# Editing a nanobody against UPF0179 protein DRN12_01720

The target, UPF0179 protein DRN12_01720 from Candidatus Thermoplasmatota, possibly one domain of it: MALVTLIGEKLAKKNLEFIYIGPLSECRNCKLKNVCFNLKPYRRYKIANVRDKKHSCNIHEGNVIAIEVEEQPIETTIEKRHTLGSIVRVEKKNCDNIECEYYDICTNEALQKNKTYKIVKIHESIKCPKGLKLNRAEVIE

The starting nanobody, numbered sequentially rather than by an antibody scheme: EVQLVESGGGLVQAGGSLRLSCVASGIPRMRYLLAWYRQPPGNERDWVATIYGTSAVYADSVKGRFTVSRDNAKNTLYLQMNSLEPEDTATYYCWDQGRNIWGQGTLVTVSS

Predicted starting complex, target first:
Amino acid sequence: MALVTLIGEKLAKKNLEFIYIGPLSECRNCKLKNVCFNLKPYRRYKIANVRDKKHSCNIHEGNVIAIEVEEQPIETTIEKRHTLGSIVRVEKKNCDNIECEYYDICTNEALQKNKTYKIVKIHESIKCPKGLKLNRAEVIE
Amino acid sequence: EVQLVESGGGLVQAGGSLRLSCVASGIPRMRYLLAWYRQPPGNERDWVATIYGTSAVYADSVKGRFTVSRDNAKNTLYLQMNSLEPEDTATYYCWDQGRNIWGQGTLVTVSS
Repeated sequence: MALVTLIGEKLAKKNLEFIYIGPLSECRNCKLKNVCFNLKPYRRYKIANVRDKKHSCNIHEGNVIAIEVEEQPIETTIEKRHTLGSIVRVEKKNCDNIECEYYDICTNEALQKNKTYKIVKIHESIKCPKGLKLNRAEVIE
Repeated sequence: EVQLVESGGGLVQAGGSLRLSCVASGIPRMRYLLAWYRQPPGNERDWVATIYGTSAVYADSVKGRFTVSRDNAKNTLYLQMNSLEPEDTATYYCWDQGRNIWGQGTLVTVSS
């Protein structure tokens, strides 16, 4: 069953992906907060459908519109020793190399401390400047 | 002050190519999702492409012709546009989700 949320109408396009970063302070008293705040922080979502119903919003240019979204797997890096389908402890890495192309997924804030994740896809080896032996991967809770 | 500045727009004949750039200043790194949107004359702003990490997603109308990429050392987002069609005529904007900011836009005109 697809989740329904609100997004600024300029952003509401089928197949667009976004990361939900949480409520803005301006939204905390909004009548629509239960719909706008119904997603998990730092998780990636894909817009599956755009609905017709519009609402006004203080933050977005113009109106917000209802969309149906599908949560996507968490993209991160995992040690090469781990295999597809394994349930492993993966935490965001403490990397300060902000120029690295993998910085965002190595430090992905969707990863919670002391949690395990199932590896659902393994992609290419990454070239880590620090010599870590990692693959780019997708995981789920 | 955080700013995004697009460049690389211009006049090009159909079938041609252009590469757009979006340079961020005032922050060391653009983070989370970055996207290109375009606004054809007299129309609403429309989504073109999104990049997160090394993964990119494209609108159906540009898939196969456009490529989004980034260079973190230069704090720059790129849009390579190939096989341009007159329907690609628009002002192109970059968007940084992390700060919810837009650039001022760069105009692309594709002539027959």

The target site combines a hydrophobic patch (Leu11, Leu16, Phe18, Ile19, Ile21) with an acid-rich stretch from Ile98 to Glu109. The binder's CDR1 and CDR2 loops reach both, while CDR3 and several framework residues lie against the patch.

All structures and binding changes here are computed, and none has been checked by measurement. Each variant is compared with the parent, the best design up to that point. Edits always name binder residues.

## Arg31 to Glu, Gln97 to Leu

What happens with Arg31 to Glu and Gln97 to Leu?

Predicted affinity decreases sharply, and the variant cannot be placed reliably on the target. In the parent, Arg31 forms a salt bridge with target Asp104, and Gln97 hydrogen-bonds to the backbone of target Ile19. Glutamate could repel the aspartate, and leucine's side chain cannot hydrogen-bond, so either edit may be responsible.

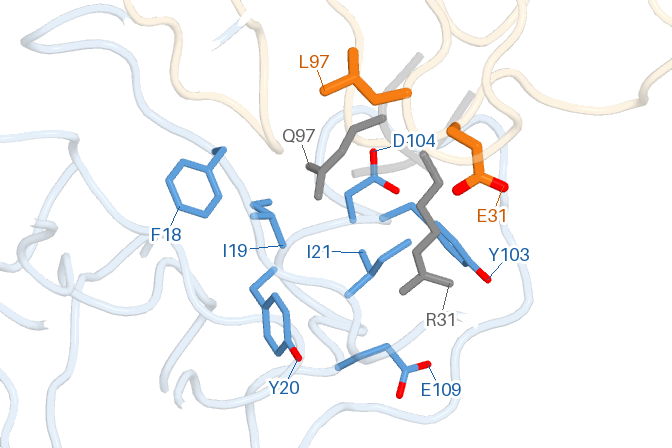
Arg31 to Glu and Gln97 to Leu near target Ile19 and Asp104, with old side chains gray, new ones orange and target residues blue. Here and below, any dashes link polar atoms that lie close in one sampled model; the description keeps to bonds found in a majority of the models.

## Gly53 to Ala, Thr54 to Val

How does CDR2 respond to Gly53 to Ala and Thr54 to Val?

Predicted affinity increases, and this variant becomes the parent. Ala53, like the glycine, only grazes the target. Val54 trades threonine's hydrogen bond to target Arg136 for packing against it, and stays against target Glu101 and Tyr102. A nonpolar group may suit the carbon-rich parts of these side chains, though the edits are not separated.

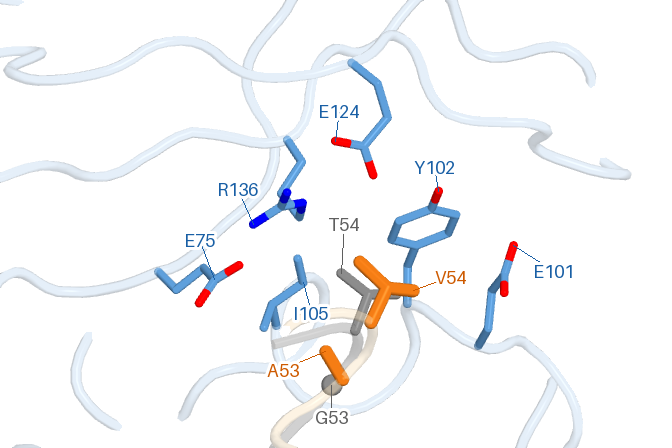
Gly53 to Ala and Thr54 to Val beside target Glu101, Tyr102 and Arg136.

## Arg29 to Trp, Val54 to Gln, Asn100 to Val

What follows from Arg29 to Trp, Val54 to Gln and Asn100 to Val?

Predicted affinity decreases steeply, with no dependable model of the complex. The parent's Arg29 pairs with target Asp104 and hydrogen-bonds to the backbone of target Ile98 and Cys100, a role tryptophan is poorly equipped for. Gln54 is longer and more polar than valine, while Asn100 has little contact to lose.

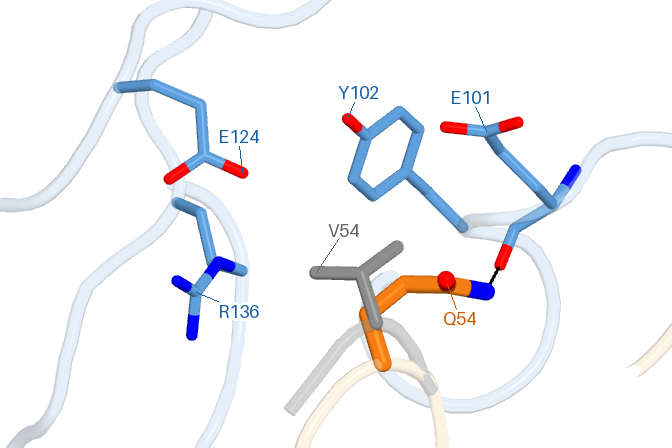
Val54 to Gln near target Glu101, Tyr102 and Arg136.

## Leu33 to Gly, Val54 to Thr

Where do Leu33 to Gly and Val54 to Thr lead?

They bring a large decrease in predicted affinity. Leu33 rests on target Glu17, Phe18 and Ile19, whereas glycine only brushes Ile19. Thr54 hydrogen-bonds to target Glu75 and Arg136 in place of valine's packing. Lost hydrophobic contact at both positions plausibly outweighs the new bonds.

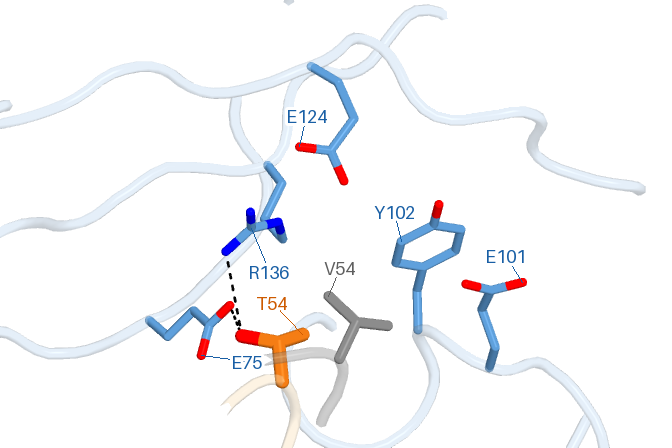
Val54 to Thr among target Glu75, Tyr102 and Arg136.

## Tyr32 to Gln, Tyr52 to His

What is the effect of Tyr32 to Gln and Tyr52 to His?

Predicted affinity decreases greatly. Gln32 still meets target Ile19, but loses tyrosine's contact with target Ile21 and hydrogen bond to target Glu109. His52 only skims target Ile19, Arg44 and Ile105, which Tyr52 lies against. The smaller side chains probably cover too little surface.

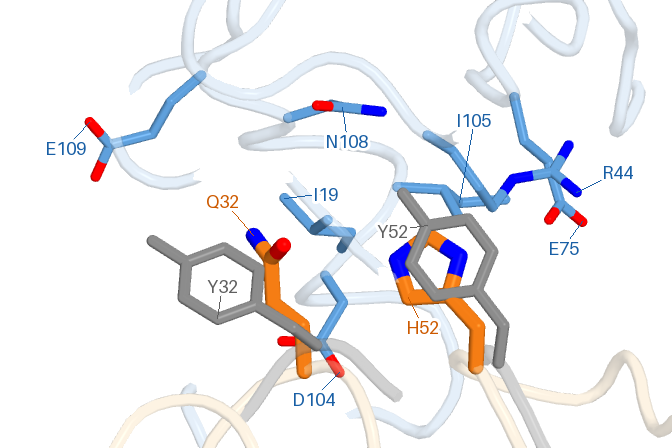
Tyr32 to Gln and Tyr52 to His around target Ile19, Arg44 and Glu109.

## Ala56 to Pro, Val57 to Ser, Trp95 to Tyr

How do Ala56 to Pro, Val57 to Ser and Trp95 to Tyr fare?

Predicted affinity increases, and all three pass into the new parent. Positions 56 and 57 make no lasting target contact before or after, and Tyr95 sits against target Leu11 as tryptophan does. Binder Arg45 now packs against target Lys10, where before it is simply a nearby like charge. The edited residues' own contacts do not explain the gain.

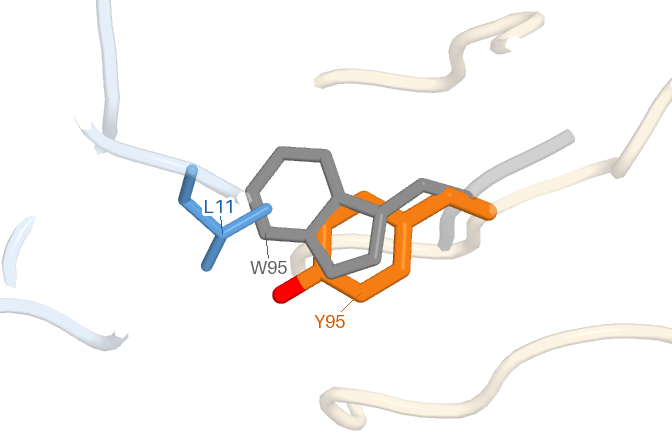
Trp95 to Tyr beside target Leu11.

## Pro28 to Trp, Ala53 to Tyr, Gly98 to Leu

What comes of Pro28 to Trp, Ala53 to Tyr and Gly98 to Leu?

Predicted affinity decreases. Trp28 finds no stable partner, but Tyr53 gains contact with target Glu75, Asp104, Ile105 and Asn108, and Leu98 with target Ile21 and Tyr42. Meanwhile binder Arg29 loses its hydrogen bonds to the target backbone. The added bulk may shift CDR1, costing more than the new contacts return.

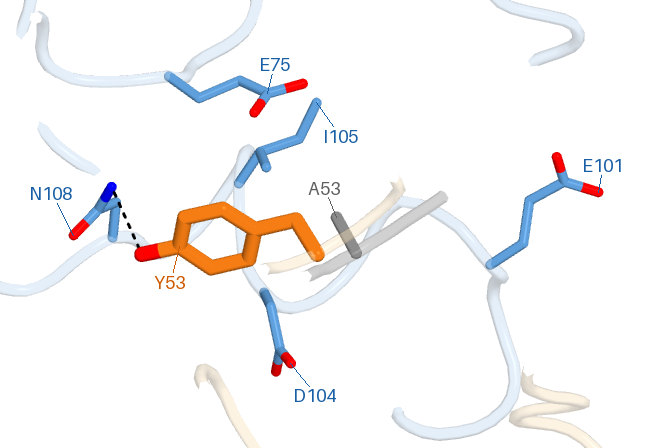
Ala53 to Tyr near target Glu75, Asp104, Ile105 and Asn108.

## Pro28 to Lys

What does Pro28 to Lys do alone?

Predicted affinity is essentially unchanged, so the parent stays. Proline and lysine both just graze target Ile98. The added positive charge finds no acidic partner.

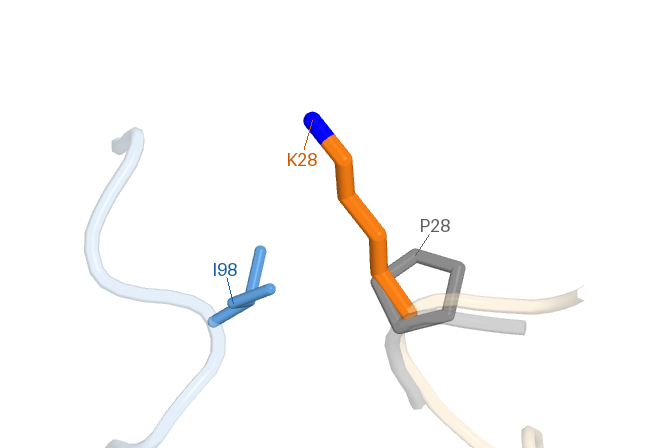
Pro28 to Lys next to target Ile98.

## Gly98 to Ala

And what about Gly98 to Ala?

This edit increases predicted affinity and is carried forward. Glycine hardly reaches target Ile21, while alanine's methyl group settles against it. The gain belongs to this single edit, probably through that hydrophobic contact or a steadier CDR3. CDR1 also adjusts, with binder Arg31 gaining a hydrogen bond to target Thr107 and binder Tyr32 moving from target Ile21 to Asp104.

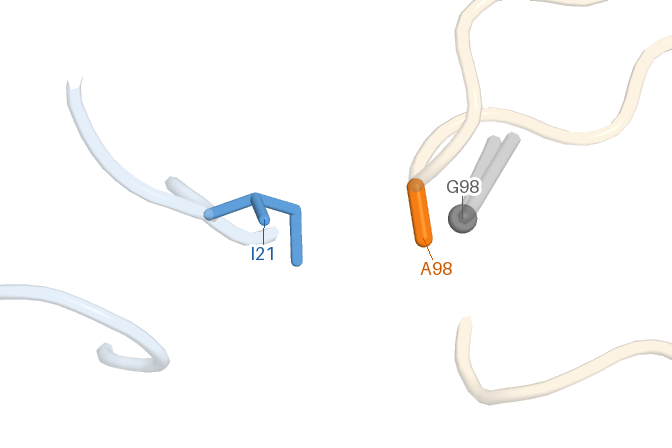
Gly98 to Ala beside target Ile21.

## Arg29 to Ser, Tyr52 to Asn

How does the binder take Arg29 to Ser and Tyr52 to Asn?

The decrease in predicted affinity is large. Ser29 keeps only a faint contact with target Asp104, without arginine's salt bridge, backbone hydrogen bonds or packing. Asn52 gives up tyrosine's hold on target Ile19, Arg44 and Glu75. Both replacements appear too short to reach those partners.

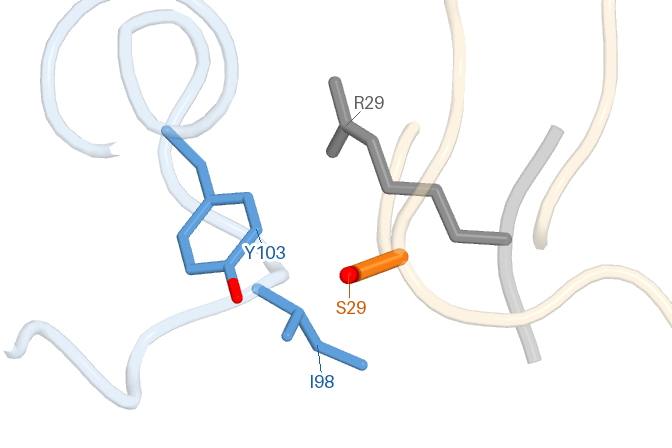
Arg29 to Ser near target Ile98 and Tyr103, with the old binder laid onto the new pose.

## Met30 to Tyr, Tyr32 to Leu

What results from Met30 to Tyr and Tyr32 to Leu?

Predicted affinity decreases markedly. Unlike the methionine, Tyr30 lies against target Ile21, Tyr42 and Glu109. Leu32 meets target Ile19, Asp104 and Ile105, but lacks Tyr32's hydrogen bonds, and binder Arg29 loses its bonds to the target backbone. CDR1 seems to settle into a less favorable arrangement.

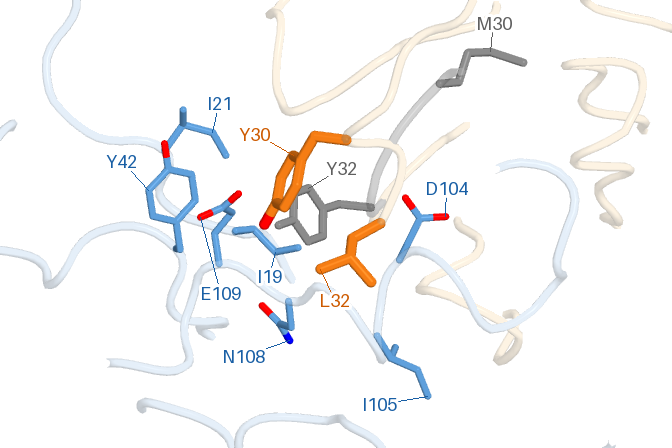
Met30 to Tyr and Tyr32 to Leu among target Ile19, Ile21, Tyr42 and Glu109.

## Arg29 to Met, Tyr32 to Phe, Tyr52 to Gly

What do Arg29 to Met, Tyr32 to Phe and Tyr52 to Gly do together?

Predicted affinity decreases heavily, and the binder's position is uncertain. Methionine lacks the charge that pairs with target Asp104, phenylalanine lacks the hydroxyl that can bond to the backbone of target Glu109, and glycine has no ring to lay against target Ile19. Any of these losses could contribute.

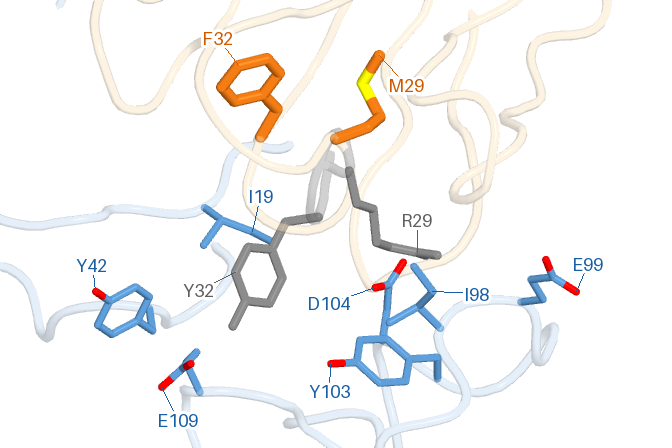
Arg29 to Met and Tyr32 to Phe near target Tyr103, Asp104 and Glu109.

## Met30 to Leu, Ala98 to Gly

Does anything change with Met30 to Leu and Ala98 to Gly?

Yes, predicted affinity decreases. Position 30 stays in light contact with target Asp104, while Gly98 loses alanine's snug fit against target Ile21. Since Gly98 to Ala helps on its own, reversing it is the likelier cause.

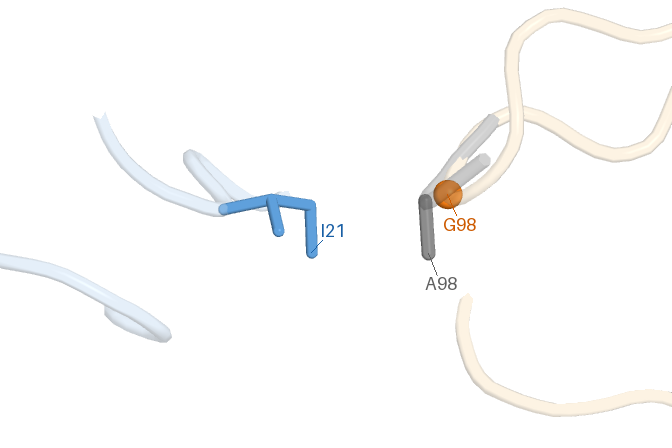
Ala98 to Gly beside target Ile21.

## Ala53 to Gly, Tyr95 to Trp, Ala98 to Gly

What if Ala53 to Gly, Tyr95 to Trp and Ala98 to Gly restore the starting residues?

Predicted affinity decreases by a wide margin. Gly53 loses a slight contact with target Ile105, Trp95 still meets target Leu11, and Gly98 leaves target Ile21. The loss exceeds that of the previous variant, which also has Gly98, suggesting that Ala53, Tyr95 or both contribute.

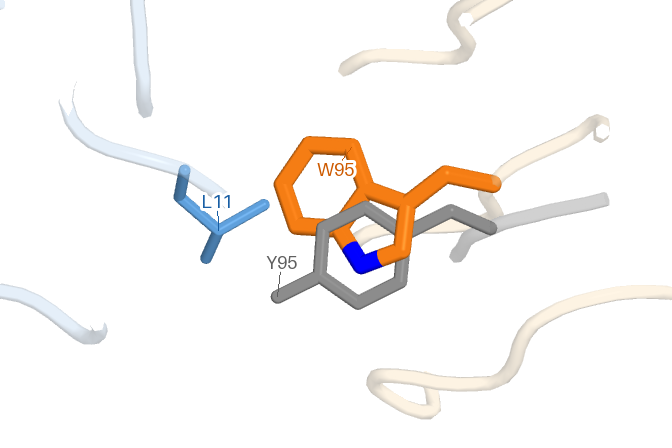
Tyr95 to Trp next to target Leu11.

## Pro28 to Ser

How does Pro28 to Ser compare with the parent?

Predicted affinity holds about level, and the edit is not kept. Serine, like proline and lysine, only brushes target Ile98, so this position appears peripheral.

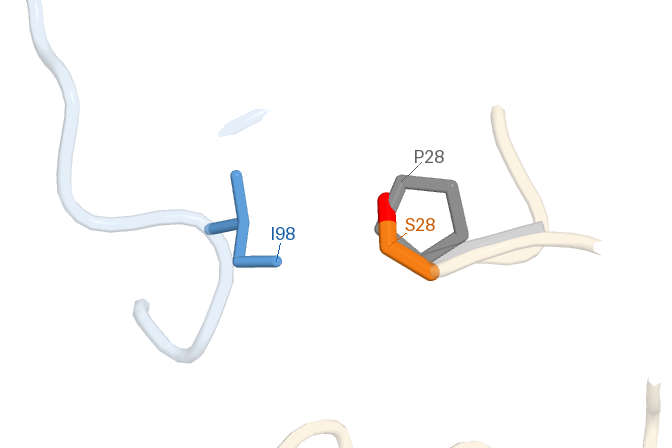
Pro28 to Ser beside target Ile98.

## Arg29 to Lys, Tyr32 to Glu

What is the outcome of Arg29 to Lys and Tyr32 to Glu?

A steep decrease in predicted affinity follows. Lys29 preserves the packing and the salt bridge with target Asp104, but not arginine's hydrogen bonds to the target backbone. Glu32 loses tyrosine's hydrogen bonds and puts a negative charge beside that same aspartate. Both the missing bonds and the repulsion probably count.

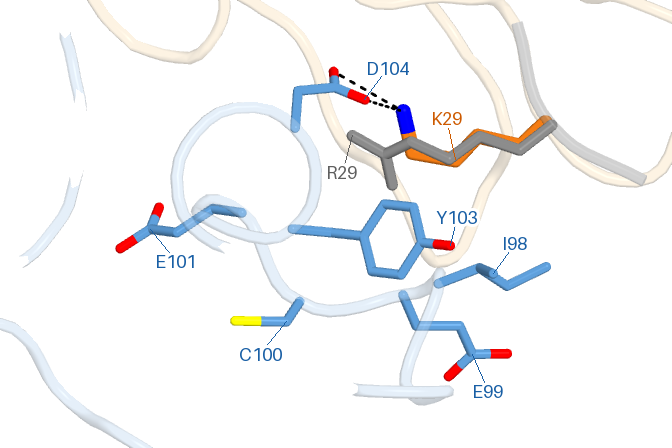
Arg29 to Lys near target Ile98, Cys100, Tyr103 and Asp104.

## Tyr32 to Gln, Gln97 to Tyr

Where do Tyr32 to Gln and Gln97 to Tyr leave the binder?

Here predicted affinity decreases strongly. Gln32 meets target Ile19 and Asp104 without tyrosine's hydrogen bonds. Tyr97 lies against target Leu16 and Phe18, but gives up glutamine's bond to the backbone of target Ile19. Binder Arg31 also loses its salt bridge with target Asp104, so the disturbance seems to spread beyond the edits.

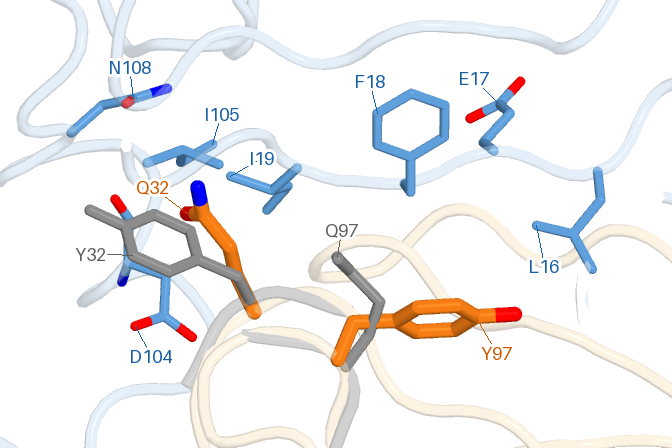
Tyr32 to Gln and Gln97 to Tyr near target Leu16, Phe18, Ile19 and Asp104.

## The best design and what the target wants

The best design carries Gly53 to Ala, Thr54 to Val, Ala56 to Pro, Val57 to Ser, Trp95 to Tyr and Gly98 to Ala. Its predicted affinity is far above that of the start, and its interface is modelled with confidence.

Its sequence: EVQLVESGGGLVQAGGSLRLSCVASGIPRMRYLLAWYRQPPGNERDWVATIYAVSPSYADSVKGRFTVSRDNAKNTLYLQMNSLEPEDTATYYCYDQARNIWGQGTLVTVSS

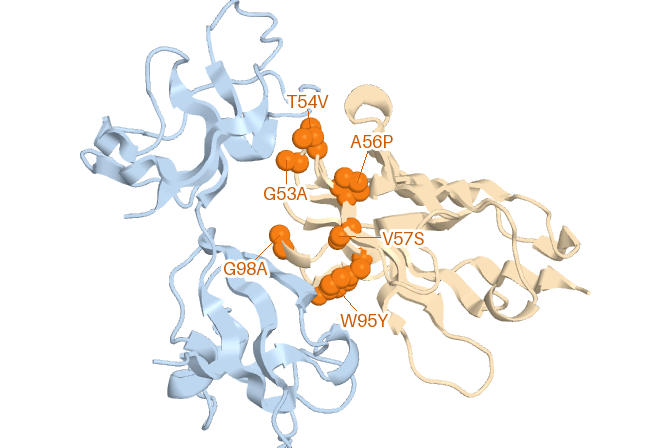
The final complex, with the target pale blue, the binder pale orange and side chains that differ from the start as orange spheres.

Around target Asp104, the predictions favor positive charge, supplied by binder Arg29, Arg31 and Arg70. Arg29 also bonds to the target backbone, which lysine does not reproduce. They favor tyrosine at binder positions 32 and 52, for broad packing and, at 32, hydrogen bonding. Along the target's hydrophobic patch, they favor binder Leu33 against Phe18 and binder Gln97 bonded to the Ile19 backbone, while binder Tyr37, Tyr95 and Trp102 cover Leu11. Edits at these positions come only in combinations, so their individual weights are uncertain.

The modelled gains include small nonpolar side chains at binder positions 53, 54 and 98, with Ala98 against target Ile21 the best supported. Binder position 28 tolerates lysine or serine. The predictions argue against acids near target Asp104, against shrinking the binder's Tyr32, Leu33 or Tyr52, and against added bulk that costs Arg29 its hydrogen bonds.